The target is a peroxiredoxin from the Terrabacteria group, with the sequence: MSSKVVINLATGLEDAERVMIAFLVGGAATARGKQVAMFLTKDAVHLAVPGKAAGSPCEGCPPIERLFEQYADGGGELLVCPICVTARGLDGTEFAANARIAGATPLWEWIGDEPATVFSY

The starting design is an 80-residue minibinder, with the sequence: SANYSPKMRRALETSLAAAFEMLDVMGDRISDDELVEHVMEALRRAYKDDPAAFNRFEDDLRADARREVRAHRRALRARQ

Structure prediction before any mutation:
Amino acid sequence: MSSKVVINLATGLEDAERVMIAFLVGGAATARGKQVAMFLTKDAVHLAVPGKAAGSPCEGCPPIERLFEQYADGGGELLVCPICVTARGLDGTEFAANARIAGATPLWEWIGDEPATVFSY
Amino acid sequence: SANYSPKMRRALETSLAAAFEMLDVMGDRISDDELVEHVMEALRRAYKDDPAAFNRFEDDLRADARREVRAHRRALRARQ
């Protein structure tokens, strides 16, 4: 049975290594055929804006934009918390193709009655 | 219905999604008026650099927000 993976990411590029690790874990999960939703909250909501998930997080680290592309290409979804978007004045912003506005209620609908493996960053 | 720009339509949709989240959790503990005020404040913030656009559509946005909030509450109650 393909299992569901939820990746909570509540940190933006103020901690680029954390962002890199979240996308590494997400990408690895999609590569193994998992259904993956990355739940973006707080400053991580900025990462859903095209071009924002970018940069070199550390010396010798893969660029975040490459990891983002791999995650998206593998079918990884981004669920963007609308309360966090509104609190940051981002209403009206166009998000990446694999992103959608989804708070806690749509997250639980996505999980459904199936168990989900959860990673938090 | 008003003829919103694509940006304004997205802003209304996003701010409504936030209000719907609050409504889903709080139910009867939050009024439609409170929810509409949250939407209007979010829209004002989103248009801080173009307040004329917000002011021009304010009444329409408020009416649409109230309609959508009322519809969402009705749907929520029907599921209970």
């Amino acid at each position: 049975m393909s299992s569901k993976v939820v990746i909570n990411l509540a940190t933006g590029l103020e901690d680029a290594e954390r962002v890199m690790i979240a996308f590494l874990v997400g990408g690895a999960a999609t590569a193994r055929g998992k259904q993956v939703a990355m739940f973006l909250t707080k400053d991580a909501v900025h990462l859903a804006v095209p071009g924002k998930a970018a940069g070199s997080p550390c010396e010798g680290c893969p660029p975040i934009e490459r990891l983002f592309e791999q995650y998206a290409d593998g079918g990884g979804e981004l669920l963007v918390c609308p309360i966090c978007v509104t609190a940051r004045g981002l209403d009206g912003t166009e998000f990446a193709a694999n992103a959608r506005i989804a708070g806690a209620t749509p997250l639980w609908e996505w999980i459904g009655d199936e168990p989900a493996t959860v990673f938090s960053y | 219905s008003a003829n919103y720009s694509p940006k304004m339509r997205r802003a209304l949709e996003t701010s409504l999604a936030a209000a719907f989240e609050m409504l889903d959790v709080m139910g009867d503990r939050i009024s439609d008026d409170e929810l509409v005020e949250h939407v209007m404040e979010a829209l004002r913030r989103a248009y801080k650099d173009d307040p004329a656009a917000f002011n021009r559509f304010e009444d329409d946005l408020r009416a649409d927000a109230r309609r959508e909030v009322r519809a969402h509450r009705r749907a929520l109650r029907a599921r209970q």

The site on the target comprises a helical stretch bearing Pro82, Ile83, Val85 and Thr86, a loop from Gly89 to Glu94, the strand residue Ile101, and Gly103, which leads into a helix at Ala104 and Thr105. The binder lays its first helix across this surface, from Arg10 at the loop to Asp24 at the far end, and its second helix approaches target Thr86 and Asp91. Every residue numbered above 80 belongs to the target, and all others named here belong to the binder.

All structures and binding outcomes described here come from computation, not experiment. Each step makes one or more replacements in the template, the best design up to that point.

## Step 1: A11I/E21R

The first-helix pair A11I/E21R is predicted to diminish binding sharply and is discarded. In the template, Ala11 rests against target Asp91, while Glu21 lies over Ile83, Gly103 and Ala104 and hydrogen-bonds to the Ala104 backbone. The variant cannot be placed reliably on the target. Isoleucine may crowd the loop, or arginine may be unable to replace an acidic hydrogen-bond acceptor.

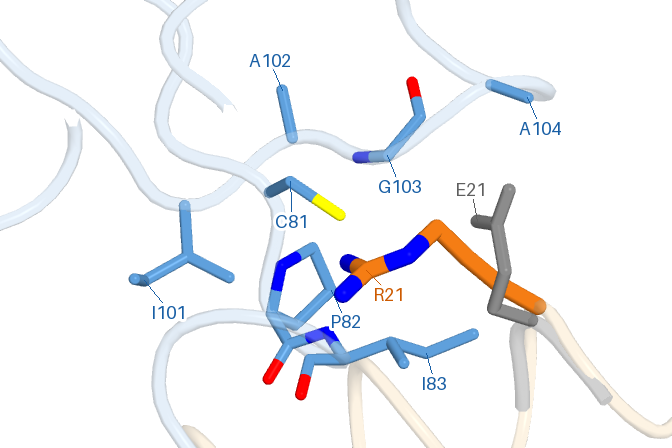
E21R, laid onto the template's pose near target Ile83, Gly103 and Ala104, with the old side chain gray, the new one orange and target residues blue. Each close-up shows one of several predicted models, with close polar atoms joined by dashes; the discussion ignores those that don't recur across predictions.

## Step 2: K7R/R10K/D24G

With K7R/R10K/D24G, the modelled interface deteriorates severely, and the template stands. Lys7 only grazes target Gly92, but Arg10 hydrogen-bonds to that residue's backbone, and Asp24 bonds to Thr105. No dependable binding mode emerges for the variant. Lysine keeps arginine's charge without its broad hydrogen-bonding group, and glycine both removes a carboxylate and tends to loosen helices, so either could contribute.

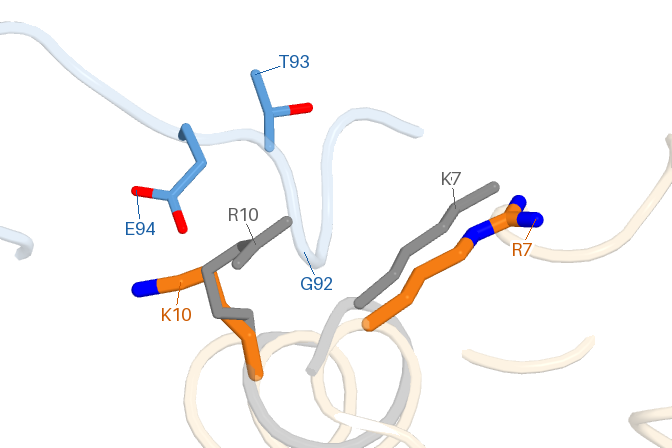
R10K and K7R beside target Gly92, Thr93 and Glu94.

## Step 3: R10W/D24T

The predicted effect of R10W/D24T is strongly negative, and neither replacement is kept. The side chains that bond to target Gly92 and Thr105 are again changed together, and the binder's position becomes uncertain. A rigid indole may fit the loop poorly, and threonine lacks aspartate's charge, but their effects cannot be separated.

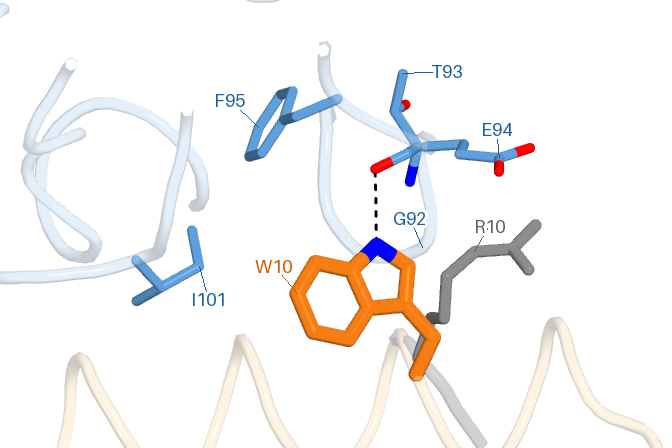
R10W with target Gly92, Glu94, Phe95 and Ile101.

## Step 4: A46F

A46F, in the second helix, is predicted to boost binding and enters the template. Where alanine reaches only target Asp91, phenylalanine lies against Leu90, Asp91 and Gly92. The ring probably helps by covering more of the loop, where glycine leaves the backbone accessible to a flat side chain.

The first helix also adjusts its contacts. Thr14 gains a hydrogen bond to the target Asp91 backbone and touches Ile101, while Ser15 now bonds to Asp91 through its side chain instead of its backbone.

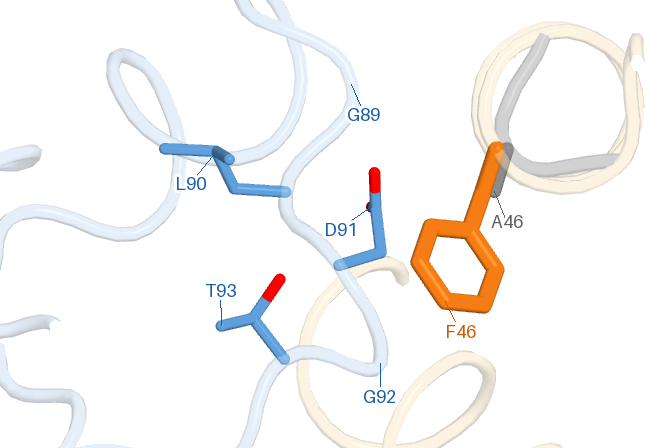
A46F beside the target loop from Gly89 to Thr93.

## Step 5: A17S/E21I

A17S/E21I has a large negative predicted effect and is dropped. In the template, Ala17 sits against target Pro82, and Glu21 hydrogen-bonds to the backbone of Ala104 and Thr105. A carboxylate suits the start of a helix, where backbone amides often lack partners, and isoleucine cannot take that role. Serine also brings polarity to a nonpolar contact. Both explanations are tentative, since the variant has no trustworthy pose.

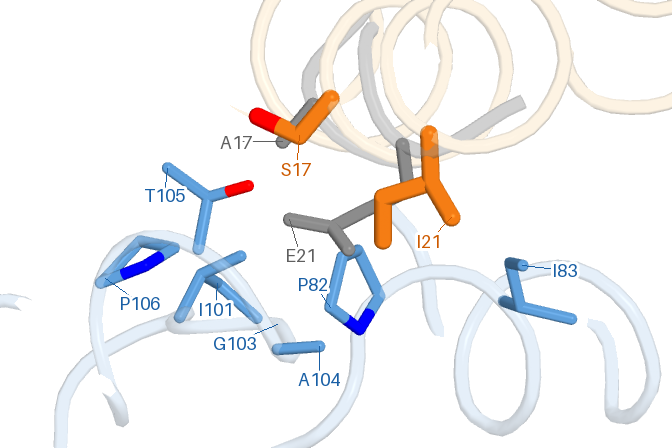
E21I and A17S near target Pro82, Ile83, Ala104 and Thr105.

## Step 6: R10H/S15Y

The modelled interface deteriorates greatly under R10H/S15Y, so the template is retained. Arg10 had been bonding to target Gly92 and touching Glu94, and Ser15 bonding to Asp91; the new contacts cannot be assigned with confidence. Histidine may be too short to reach the loop, and tyrosine too large for the space that serine occupies.

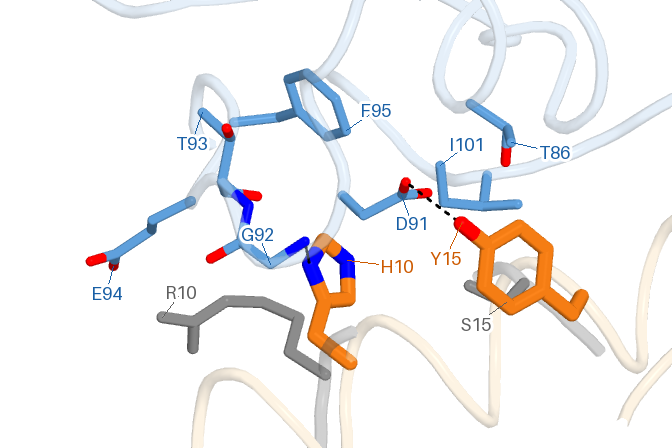
R10H and S15Y with target Thr86, Asp91, Gly92 and Glu94.

## Step 7: A2P

The predicted effect of A2P is neutral, and it is not adopted. Position 2 lies in a loop at the binder's amino terminus, where neither alanine nor proline makes lasting contact with the target. Restricting the backbone there appears to matter little.

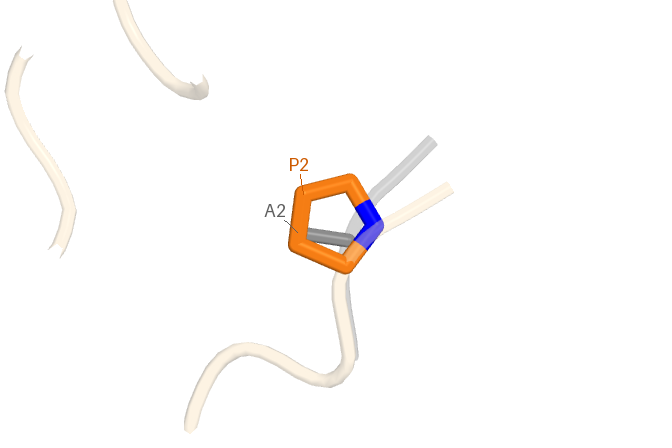
A2P, with no target residue near enough to be drawn.

## Step 8: T14V/A42S

With T14V/A42S, the modelled interface improves, and the variant becomes the template. Val14 keeps threonine's packing against target Val85, Asp91 and Ile101 but gives up the hydrogen bond to the Asp91 backbone. In the second helix, position 42 trades a contact with target Thr86 for a hydrogen bond from its new hydroxyl to Asp91. Elsewhere, Arg10 gains a salt bridge with Glu94, and Ala18 loses touch with Thr86. This step alone cannot assign the gain to either replacement.

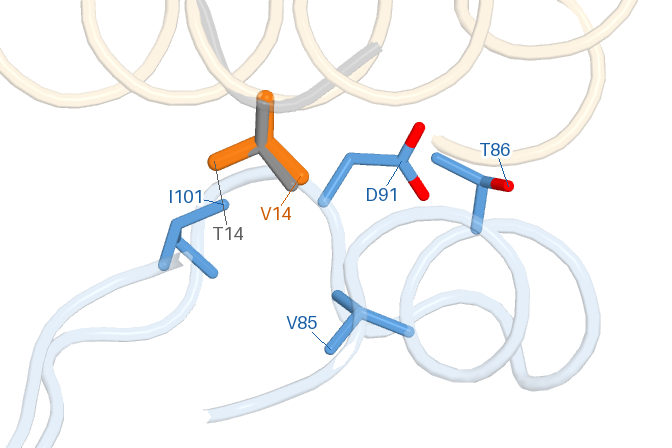
T14V among target Val85, Thr86, Asp91 and Ile101.

## Step 9: E21D

E21D leaves predicted binding about the same, and the template keeps glutamate. The shorter aspartate still touches target Gly103 and bonds to the Ala104 backbone, although it loses the Ile83 contact and the bond to Thr105. This suggests that a carboxylate near Ala104 matters more than side-chain length, in keeping with the poor predictions for the pairs containing Arg21 or Ile21.

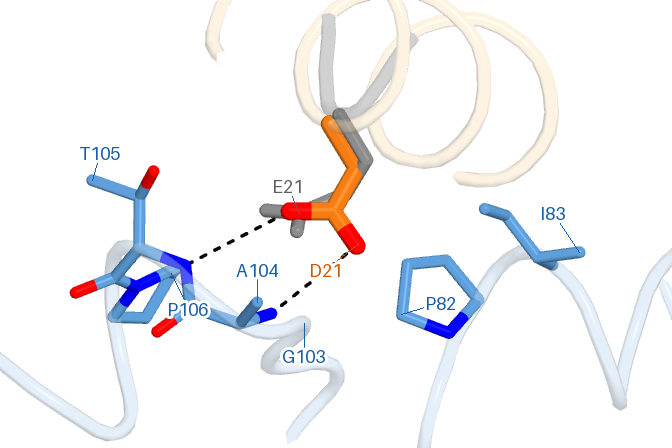
E21D near target Ile83, Gly103, Ala104 and Thr105.

## Step 10: V14T

The reversion V14T has no appreciable predicted effect, so valine stays. Threonine recovers its bond to the target Asp91 backbone with the same packing partners, while the salt bridge from Arg10 to Glu94 disappears. The two similarly shaped side chains seem interchangeable here. Because this variant differs from the step 4 design only by A42S, serine is the likelier source of the gain in step 8.

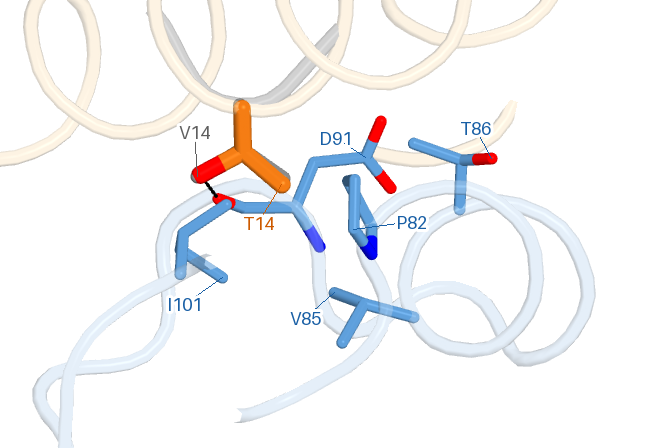
V14T with target Pro82, Val85, Asp91 and Ile101.

## Step 11: R10A/D24S

R10A/D24S is predicted to diminish binding and is set aside. Ala10 merely brushes target Asp91 and Gly92, losing arginine's backbone hydrogen bond and its salt bridge with Glu94. Ser24 scarcely reaches Thr105. Binder Glu21 picks up packing and hydrogen bonding with Thr105, but apparently too little to offset shorter side chains at both ends of the interface.

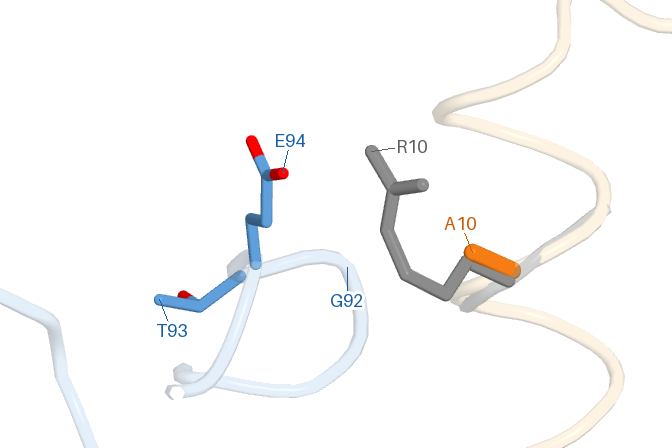
R10A opposite target Gly92, Thr93 and Glu94.

## Step 12: V14T/H38R/S42G

For V14T/H38R/S42G the predicted effect is positive, and all three replacements pass into the template. Thr14 again bonds to the target Asp91 backbone. Position 38, in the second helix, has no persistent target contact as either histidine or arginine, and Gly42 loses serine's bond to Asp91, only skimming that residue and Thr86.

These contacts do not explain the gain. V14T alone was neutral, which points to the other replacements or to the combination. The hydrogen bond from Ser42 is evidently dispensable in this setting.

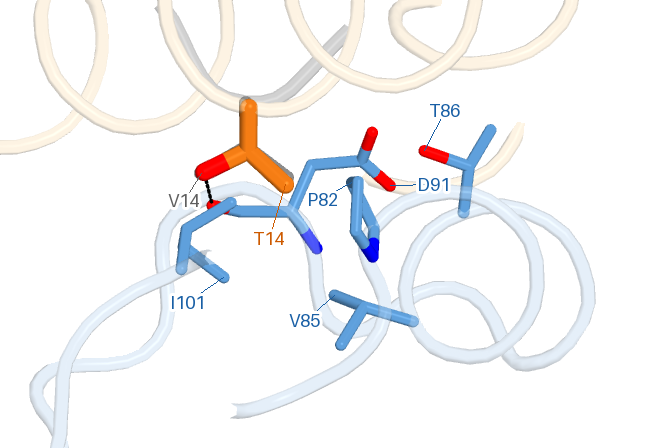
V14T beside target Val85, Thr86, Asp91 and Ile101.

## Step 13: A11L/R45D

A11L/R45D is predicted to diminish binding greatly and is not carried forward. In the template, Ala11 abuts target Asp91, while Arg45 reaches from the second helix to bond with the Thr86 backbone and lie against Gly89. The variant finds no convincing placement. Leucine may be too bulky, as isoleucine may have been in step 1, and aspartate cannot donate arginine's hydrogen bond and adds negative charge near an acidic loop.

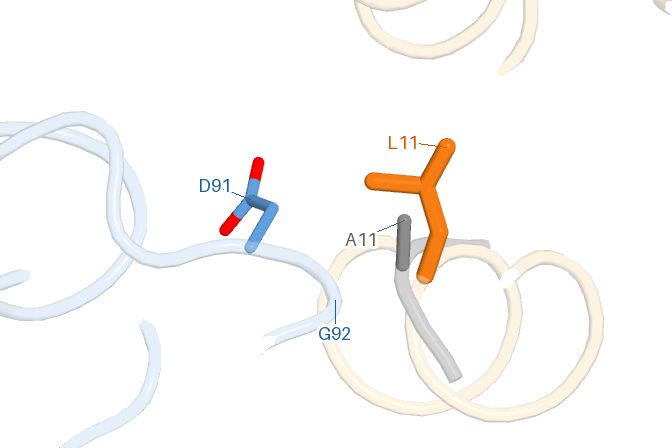
A11L next to target Asp91 and Gly92.

## Step 14: E13A/S15P

Under E13A/S15P the modelled interface deteriorates sharply, leaving the template unchanged. Glu13 has no stable contact with the target, whereas Ser15 bonds to Asp91. Proline removes that hydroxyl and tends to distort a helix, making it the more plausible cause, although it is not tested alone and the variant's pose is unresolved.

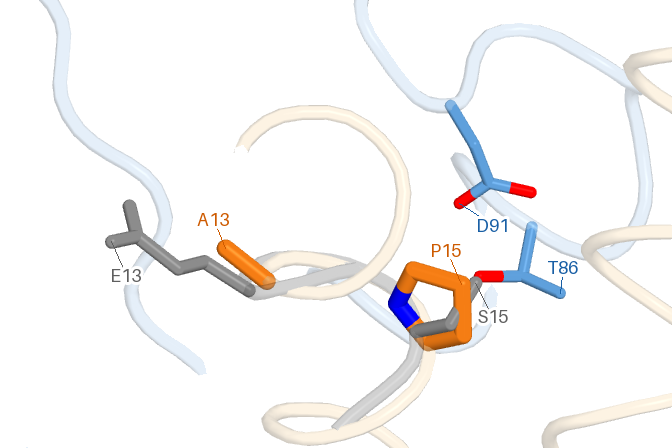
S15P and E13A with target Thr86 and Asp91.

## Step 15: R10A

On its own, R10A has a negative predicted effect, and arginine is retained. The hydrogen bond to the target Gly92 backbone and the packing against Gly92 and Glu94 give way to glancing contact with Asp91 and Gly92. This isolates a contribution from Arg10, probably owed to its reach and its hydrogen-bond donors.

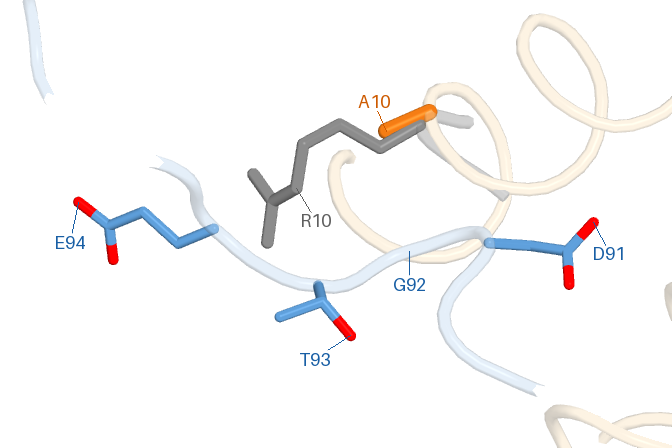
R10A beside the target loop from Asp91 to Glu94.

## Step 16: S15M/D24E

The predicted effect of S15M/D24E is strongly negative, and the template stands. Ser15 and Asp24 bond to target Asp91 and Thr105 respectively, and with both replaced the complex cannot be modelled confidently. Methionine is larger than serine and has no hydroxyl, while glutamate preserves the charge but may overshoot its partner.

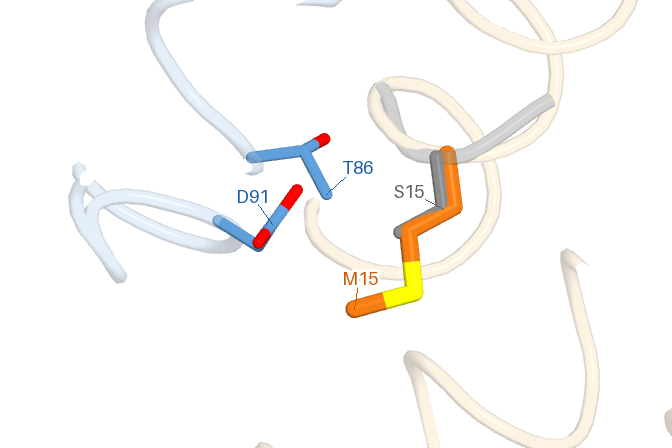
S15M near target Thr86 and Asp91.

## The resulting design

The best design overall is the template from step 12: SANYSPKMRRALETSLAAAFEMLDVMGDRISDDELVERVMEGLRRFYKDDPAAFNRFEDDLRADARREVRAHRRALRARQ

It differs from the start by H38R/A42G/A46F, position 14 having returned to threonine. Its predicted binding is far better than that of the starting design, and its interface is modelled with confidence.

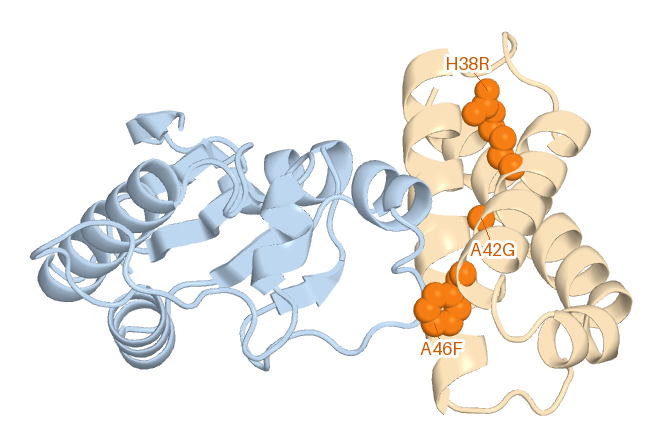
The final complex, with the target pale blue, the binder pale orange and side chains that differ from the start as orange spheres.

## What the target favors

The predictions favor a binder that surrounds target Asp91 and its loop. An aromatic ring at binder position 46 covers Leu90 to Gly92, and arginine at position 10 reaches the Gly92 backbone and Glu94; single replacements support both choices. Position 14 accepts threonine or valine against Val85 and Ile101, and position 21 accepts either acidic residue at the backbone of Ala104. Serine or glycine at position 42 accompanies predicted gains, though only small residues were tried there.

The remaining preferences rest on combined replacements and are less certain. They favor alanine at positions 11 and 17, serine at 15 for target Asp91, aspartate at 24 for Thr105, and arginine at 45 for the Thr86 backbone. The changes to avoid, on these predictions, are bulk at positions 11 and 15, proline within the first helix, loss of the carboxylate at 21, an acid at 45, and truncation of Arg10.